# Minibinder design against a bacterial thioredoxin family protein

The binder covers a surface of a bacterial thioredoxin family protein formed by a short helix, the loops on either side of it and the neighbouring Trp-Cys-Gly-Ala-Cys motif. Aliphatic, aromatic and acidic side chains all lie in this region. The binder is a helical miniprotein of 77 residues. All structures and binding effects described here are computed, and none has been measured.

Target sequence: MTPLQRVHEHDLDRTLRRLGGVALVIITSQWCGACKLVKRALASVDDEALASAGLEPDALHLLELDAVESAGLVADLEVFHLPSMFVYRDGEYHAPLHAPARADALVDALARALAAPPVEPP

Starting binder sequence: SEEDEEYEFLLQIININIEAAAKKGKLSKEILRKALKVLARMLKEMDENGEVDPEMKALVKELYEAVKKMLEEMENQ

Modelled complex:
Amino acid sequence: MTPLQRVHEHDLDRTLRRLGGVALVIITSQWCGACKLVKRALASVDDEALASAGLEPDALHLLELDAVESAGLVADLEVFHLPSMFVYRDGEYHAPLHAPARADALVDALARALAAPPVEPP
Amino acid sequence: SEEDEEYEFLLQIININIEAAAKKGKLSKEILRKALKVLARMLKEMDENGEVDPEMKALVKELYEAVKKMLEEMENQ
Repeated sequence: MTPLQRVHEHDLDRTLRRLGGVALVIITSQWCGACKLVKRALASVDDEALASAGLEPDALHLLELDAVESAGLVADLEVFHLPSMFVYRDGEYHAPLHAPARADALVDALARALAAPPVEPP
Repeated sequence: SEEDEEYEFLLQIININIEAAAKKGKLSKEILRKALKVLARMLKEMDENGEVDPEMKALVKELYEAVKKMLEEMENQ
């Protein structure tokens, strides 16, 4: 799993197309305690656990956007709670991600989301 | 306080969503209900916390009532 990368909304589409694979887009703020917990949980994810779940660690990208700096994206994705997480596959919207801030729960939720067909964005 | 900054941030998120939807002509009952749910939770937490700035609570309540009225007008059409 690649290190968390901070991205601004005007660069998001270009970044997703360049990276390919699977990207977990995470919308956060500095005042969000739950955001710190999710980021800590993601940092604890073992590449072996990802591989066992059928995920390719080197093709899994983590992108963080600040909700204030990326207000247009907040509106487009109808973000009303932080953190809000979204799965992109090959540069395209795939699904929202809902999971507790635990490494095993996040990996399991990601694997389930990717096993399902893409859903329509908001 | 730190909590007042968090409430102000949540109000900003709500305004971003409502203003963007209104500008696009896509303001819906679903968006208004989502906003009301967040505002109602904020008011409940403020009632349980005696350290909240009264002016902040008044702003949250004012926005809650405005959004509630908007939703009621949509439901009566």

Each variant is made from the best design so far, called the working design, and is compared with it. Replacements are always in the binder. The starting design has no reliably predicted position on the target.

1. Ile16Leu in the first helix is combined with Lys34Asn in the second. Neither original residue has contacts that can be assigned. Predicted affinity falls, and the starting design is retained. The variant cannot be placed reliably either, so contacts offer no explanation.

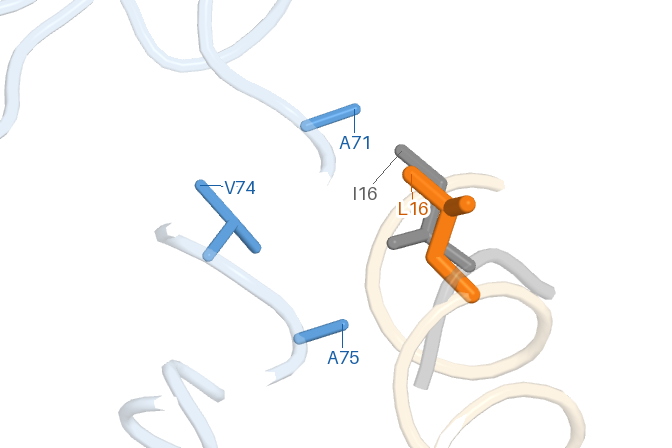
Ile16Leu near target Ala71, Val74 and Ala75, with the old side chain in gray, the new one in orange and target residues in blue. In every panel, a dashed line is a polar contact in that particular model; only those that persist from model to model count as bonds in the text.

2. Ile13Val shortens a first-helix side chain whose partners are likewise uncertain. The variant is a poorer predicted binder and is set aside. Its position on the target remains unresolved, as does the reason for the loss.

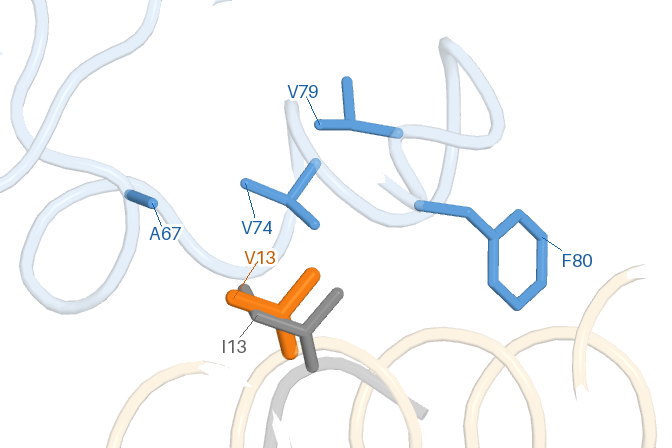
Ile13Val with target Ala67, Val74, Val79 and Phe80.

3. Glu5Arg and Asn17Leu replace two polar first-helix residues, neither with defined contacts. Predicted affinity rises, and this becomes the working design. The binder now has a credible placement, with Leu17 against target Val74, Ala75 and Phe80, while Arg5 finds no consistent partner. Leucine plausibly supplies a hydrophobic anchor, although the two replacements are not tested separately.

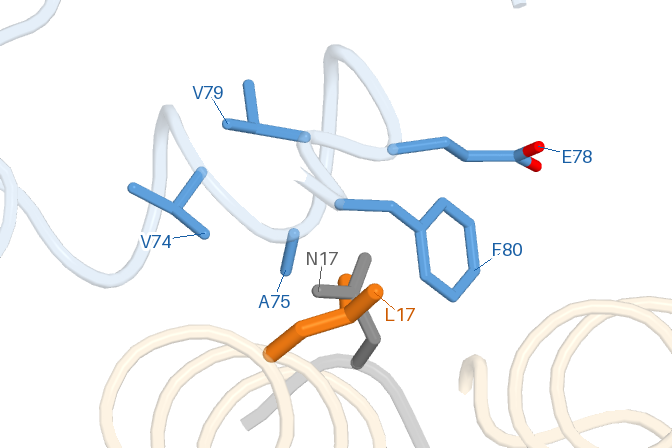
Asn17Leu among target Val74, Ala75, Glu78, Val79 and Phe80.

4. Leu10Val alters a first-helix residue that rests against target His81. Predicted affinity is essentially unchanged, and the working design keeps leucine. Valine makes no lasting contact with the target, which suggests that the leucine's contact contributes little.

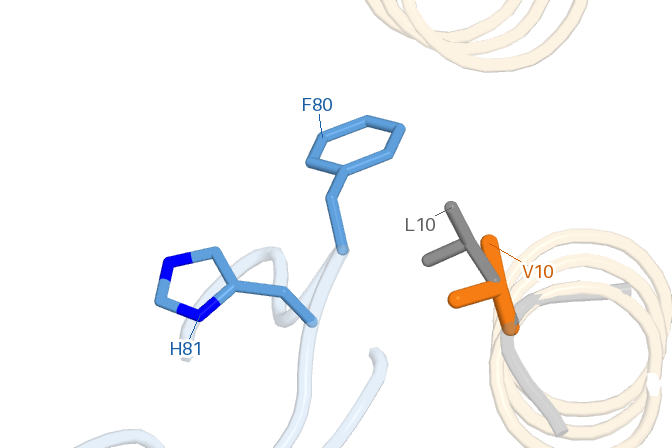
Leu10Val beside target Phe80 and His81.

5. Phe9Gly is paired with Lys34Leu. In the first helix, Phe9 touches target Ser29, Cys32 and Leu82, while Lys34 forms a salt bridge with target Glu78 and lies against Phe80. The pair is predicted to destabilize the complex severely and is dropped. No dependable placement survives. Glycine's tendency to weaken helices, the lost packing and the lost charge pair could each contribute.

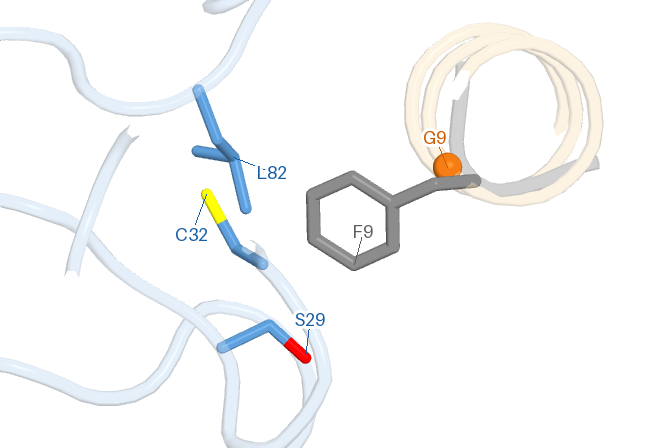
Phe9Gly, overlaid on the earlier design's pose, with target Ser29, Cys32 and Leu82.

6. Phe9Gln exchanges the same ring, in contact with target Ser29, Cys32 and Leu82, for a flexible amide. This variant is predicted to bind better and is carried forward. Gln9 still touches Cys32 and Leu82 and adds a hydrogen bond to the Cys32 backbone, while binder Ile13 trades target Phe80 for Val74. The gain may reflect the new bond, or an easier fit for the helix without the bulky ring.

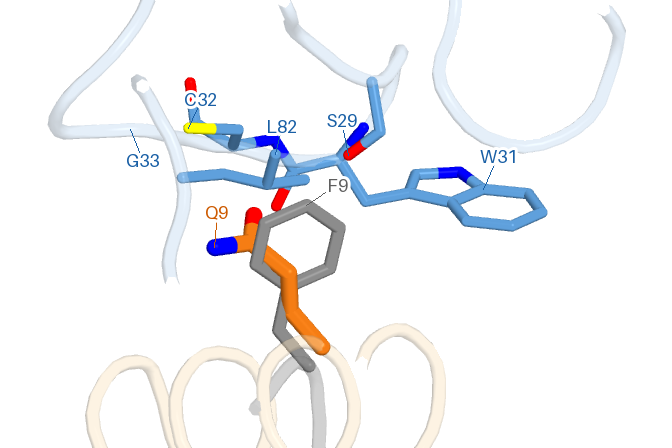
Phe9Gln with target Ser29, Trp31, Cys32, Gly33 and Leu82.

7. Ile13Val is made in the new background, where the isoleucine meets target Val74, Val79 and Leu82. Predicted affinity falls, so Ile13 stays. Valine touches Val79, Phe80 and Leu82 but misses Val74. Binder Gln9 picks up target Trp31 while losing its hydrogen bond and its Leu82 contact, and binder Leu17 and Ile31 both reach target Glu78. The cost may lie in this rearrangement, and so may depend on the neighbouring residues.

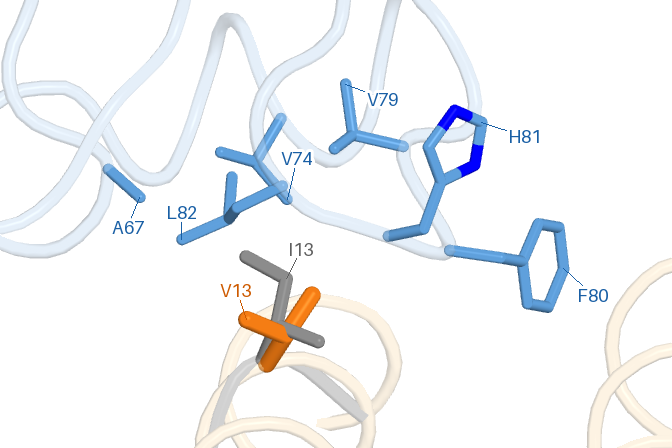
Ile13Val among target Val74, Val79, Phe80, His81 and Leu82.

8. Ile16Tyr and Ile31Trp put an aromatic ring on each of the first two helices. Ile16 sits against target Val68, Ala71 and Val74, whereas Ile31 only grazes target Glu78 and Phe80. The result is a much poorer predicted binder, and neither replacement is kept. The model can no longer place the binder with confidence. Crowding is a reasonable guess, but either ring could be responsible.

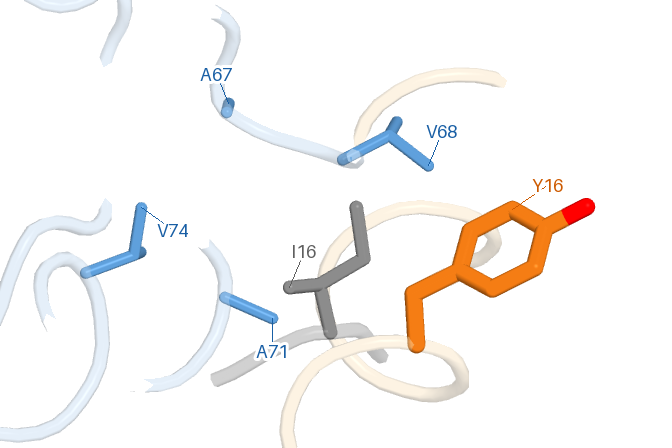
Ile16Tyr with target Ala67, Val68, Ala71 and Val74.

9. Lys24Arg changes the basic residue near the end of the first helix that pairs with target Asp76. The variant is predicted to bind worse, and lysine remains. Arginine preserves the salt bridge and also touches target Gly72, so the contacts do not account for the decline.

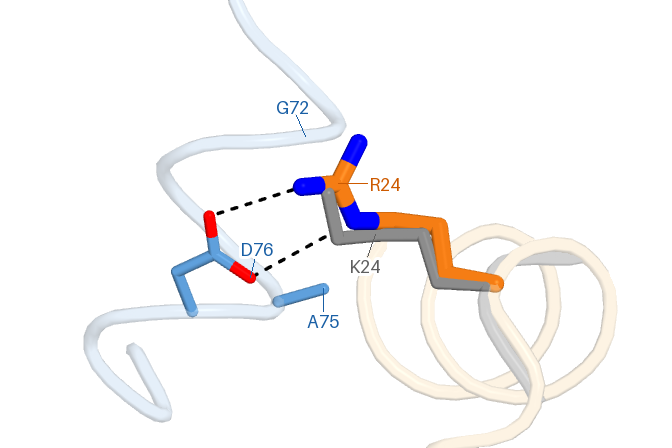
Lys24Arg near target Gly72, Ala75 and Asp76.

10. Gln9Ala comes with Lys34Arg. Gln9 hydrogen-bonds to the target's Cys32 backbone and contacts Cys32 and Leu82; Lys34 engages target Glu78 and Phe80. Together the replacements are predicted to stabilize the complex, and both enter the working design. Ala9 touches only Cys32, and Arg34 keeps the lysine's salt bridge and packing. Binder Ile14, Ile16 and Ile31 gain target Phe80, Ala67 and Glu78 respectively, while Leu17 loses target Ala75. The glutamine's hydrogen bond appears dispensable. A small, helix-favoring alanine may improve the seating, but its effect cannot be separated from the arginine's.

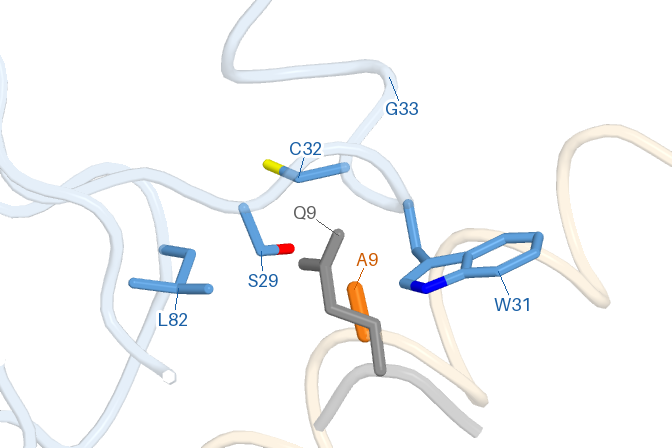
Gln9Ala with target Ser29, Trp31, Cys32, Gly33 and Leu82.

11. Ala20Glu introduces an acid where the first helix meets target Ala71. Predicted affinity falls, and the working design is unchanged. Glu20 still touches Ala71, but other contacts shift. Binder Lys24, for example, gains a hydrogen bond to the target's Gly72 backbone, while Leu10, Ile13 and Ile16 lose target His81, Val74 and Ala67 respectively. A long, charged side chain probably fits this close, nonpolar contact less well than a methyl group.

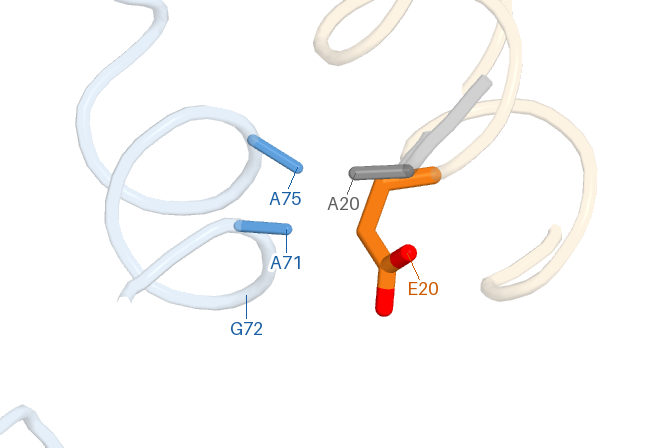
Ala20Glu facing target Ala71, Gly72 and Ala75.

12. Ile14Val removes a carbon from a first-helix residue lying against target Phe80. The replacement is predicted to destabilize the complex and is not adopted. Valine hardly reaches the ring, suggesting that side-chain length matters here.

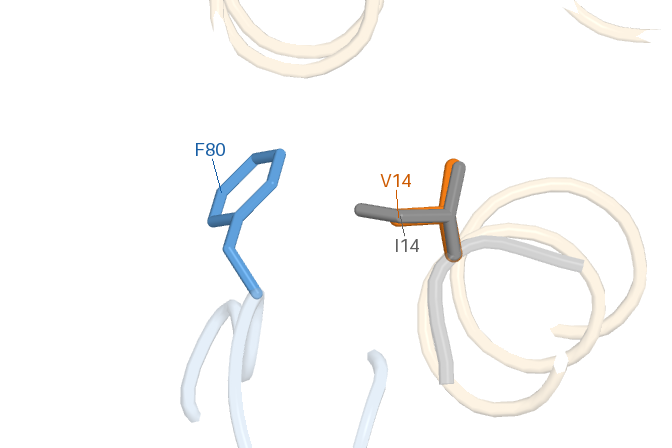
Ile14Val beside target Phe80.

13. Glu8Phe and Ile13Val are made together in the first helix. Glu8 has no regular partner, and Ile13 contacts target Val74, Val79, His81 and Leu82. This is a better predicted binder and becomes the working design. Phe8 settles against target Trp31, which binder Ala9 now touches too, while Val13 retains only Leu82. Because Ile13Val alone lowers predicted affinity in variants 2 and 7, the aromatic contact is the likelier source of the gain. However, Glu8Phe is not tested alone, and valine may behave differently alongside Ala9.

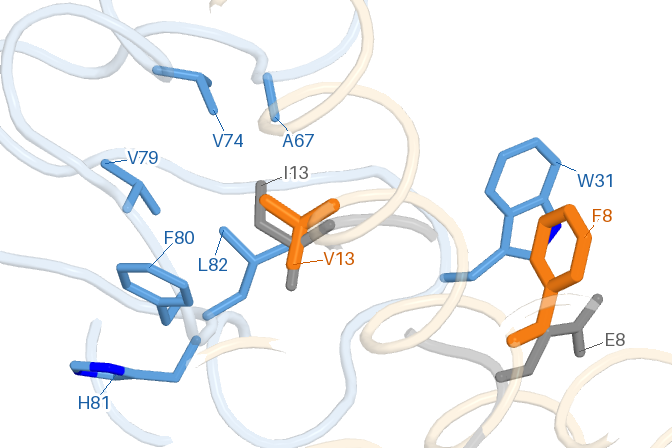
Glu8Phe and Ile13Val with target Trp31, Val74, Val79, His81 and Leu82.

14. Leu17Val is combined with Ile31Met. Both original residues touch target Glu78 and Phe80, and Leu17 also meets Val74. Predicted affinity falls sharply, and the variant is discarded. The new residues keep those partners, and Val17 and binder Val13 add target Val79. Farther away, binder Glu6 loses its hydrogen bond to the target's Ala34 backbone, and Ala9 and Ile16 lose target Cys32 and Val68 respectively. A shorter, beta-branched residue at position 17 might disturb the seating of the whole helix, though methionine may share the blame.

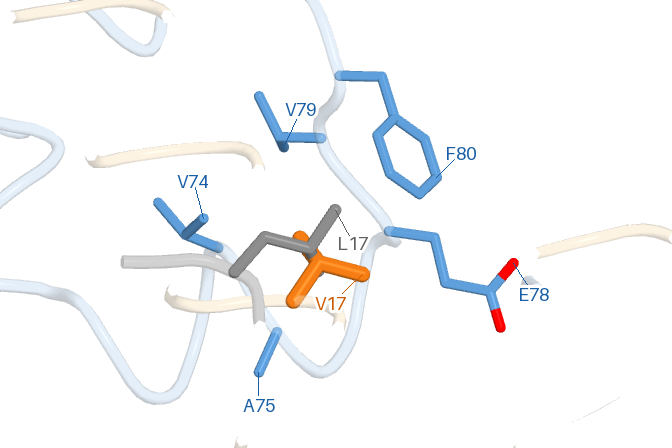
Leu17Val among target Val74, Ala75, Glu78, Val79 and Phe80.

15. Glu6Val in the first helix accompanies Ala35Tyr in the second. Glu6 lies against target Gly33 and hydrogen-bonds to the backbone of Gly33 and Ala34; binder Ala35 just brushes target Phe80. The variant is predicted to bind far worse and is not retained. Its placement on the target is uncertain. Valine's side chain cannot make the glutamate's hydrogen bonds, and tyrosine may crowd Phe80, so either could explain the loss.

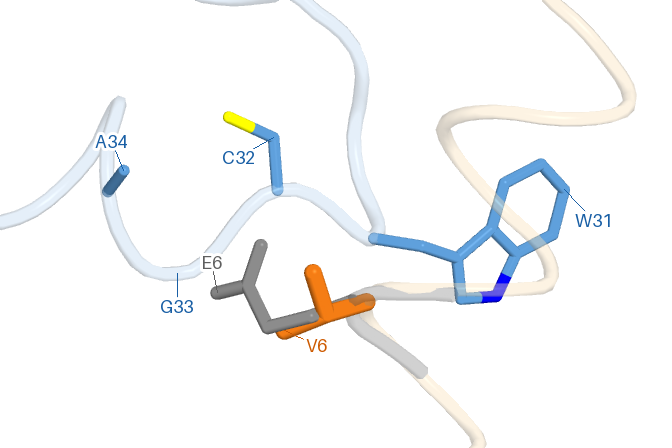
Glu6Val, overlaid on the earlier design's pose, with target Trp31, Cys32, Gly33 and Ala34.

16. Ile14Leu changes the branching of a side chain that contacts target Phe80. Predicted affinity holds about level, and isoleucine stays. Leucine reaches the same ring, so hydrophobic size seems to count for more than exact shape.

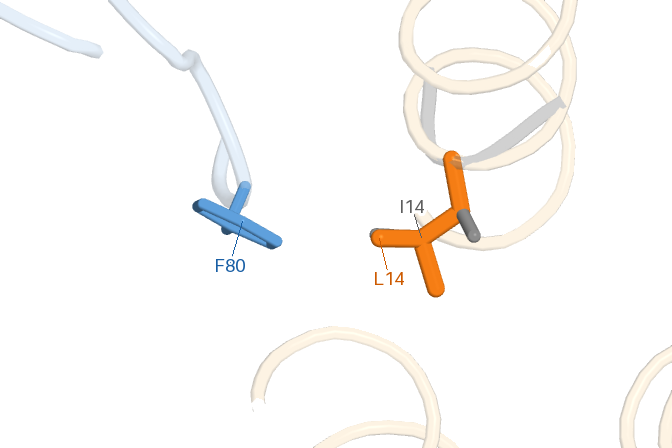
Ile14Leu beside target Phe80.

17. Ile14Ser puts a small polar residue at that same contact with target Phe80. A large destabilization of the complex is predicted, and the variant is set aside. The binder shifts, bringing Ser14 against target Leu82 with a hydrogen bond to its backbone. Binder Arg5 and Ala9 lose target Trp31, and binder Ile31 loses Phe80. The new bond apparently cannot repay the packing given up in the move.

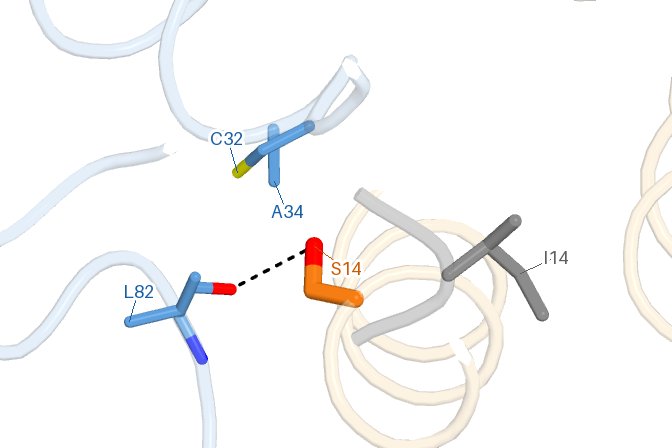
Ile14Ser, with the old binder overlaid on the new pose, near target Cys32, Ala34 and Leu82.

18. Leu10Gln replaces a residue that by now only skims target Phe80 and His81. Predicted affinity rises, and glutamine joins the working design. Gln10 lies against target Leu82 and hydrogen-bonds to its backbone. Binder Val13 gains target His81, while Ile14 loses target Phe80. The amide probably helps by satisfying a backbone polar group within reach of the binder's existing position.

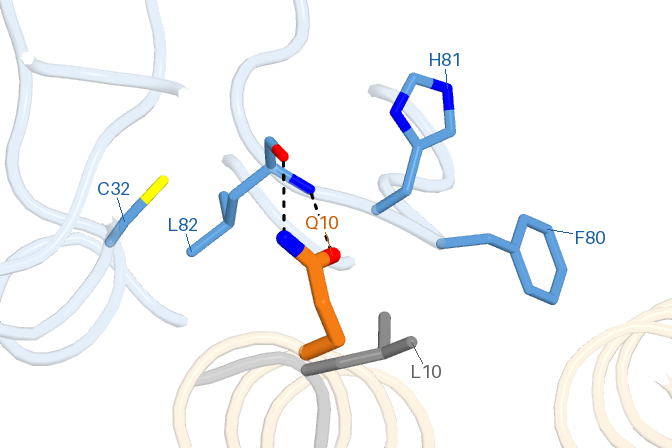
Leu10Gln with target Cys32, Phe80, His81 and Leu82.

19. Glu30Arg reverses the charge of a second-helix residue with no persistent target contact. The variant is predicted to bind about equally well, so Glu30 is kept. Arg30 forms a salt bridge with target Glu78 as binder Arg34 loses its own, which looks like an even exchange.

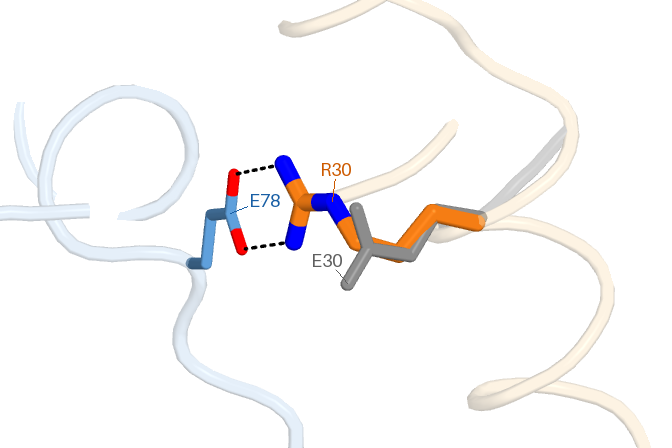
Glu30Arg near target Glu78.

The best design overall is variant 18, which differs from the start by Glu5Arg, Glu8Phe, Phe9Ala, Leu10Gln, Ile13Val, Asn17Leu and Lys34Arg. It is a far better predicted binder than the starting design, and its interface is modelled with confidence.

Final binder sequence: SEEDREYFAQLQVINILIEAAAKKGKLSKEILRRALKVLARMLKEMDENGEVDPEMKALVKELYEAVKKMLEEMENQ

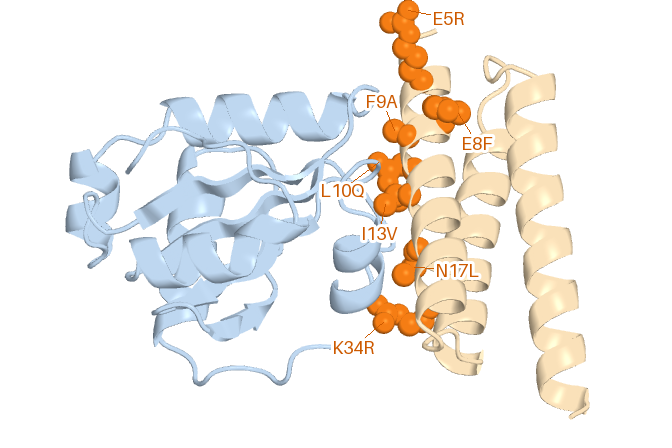
The final complex, with the target in pale blue, the binder in pale orange and side chains that differ from the start as orange spheres.

For this target, the predictions favor a helix with an aliphatic core. Binder Ile16 covers target Ala67, Val68, Ala71 and Val74, Leu17 spans target Val74, Glu78 and Phe80, and a small Ala20 meets target Ala71. Binder Val13 touches target His81 and Leu82, although isoleucine does better there whenever the two are compared alone. Position 14 favors isoleucine or leucine over smaller residues, even though its Phe80 contact is absent from the final model.

Toward the start of that helix, the predictions favor packing around target Trp31, supplied by binder Arg5, an aromatic Phe8 and a compact Ala9. They also favor polar side chains that reach the target's backbone: Glu6 at Gly33 and Ala34, and Gln10 at Leu82. Basic residues meet the target's acids, with binder Lys24 and the loop residue Lys26 at Asp76, and Arg34 at Glu78. From the second helix, Arg34 and Ile31 also cover target Phe80.

On the evidence of single replacements, the predictions disfavor shrinking binder position 14, glutamate at 20 and arginine at 24, and they show no benefit from another arginine near target Glu78. They also weigh heavily against Phe9Gly with Lys34Leu, Ile16Tyr with Ile31Trp, Leu17Val with Ile31Met, and Glu6Val with Ala35Tyr. Those warnings apply to the pairs, but they suggest preserving binder Glu6, Leu17 and a positive charge at 34, and keeping large rings out of the central interface.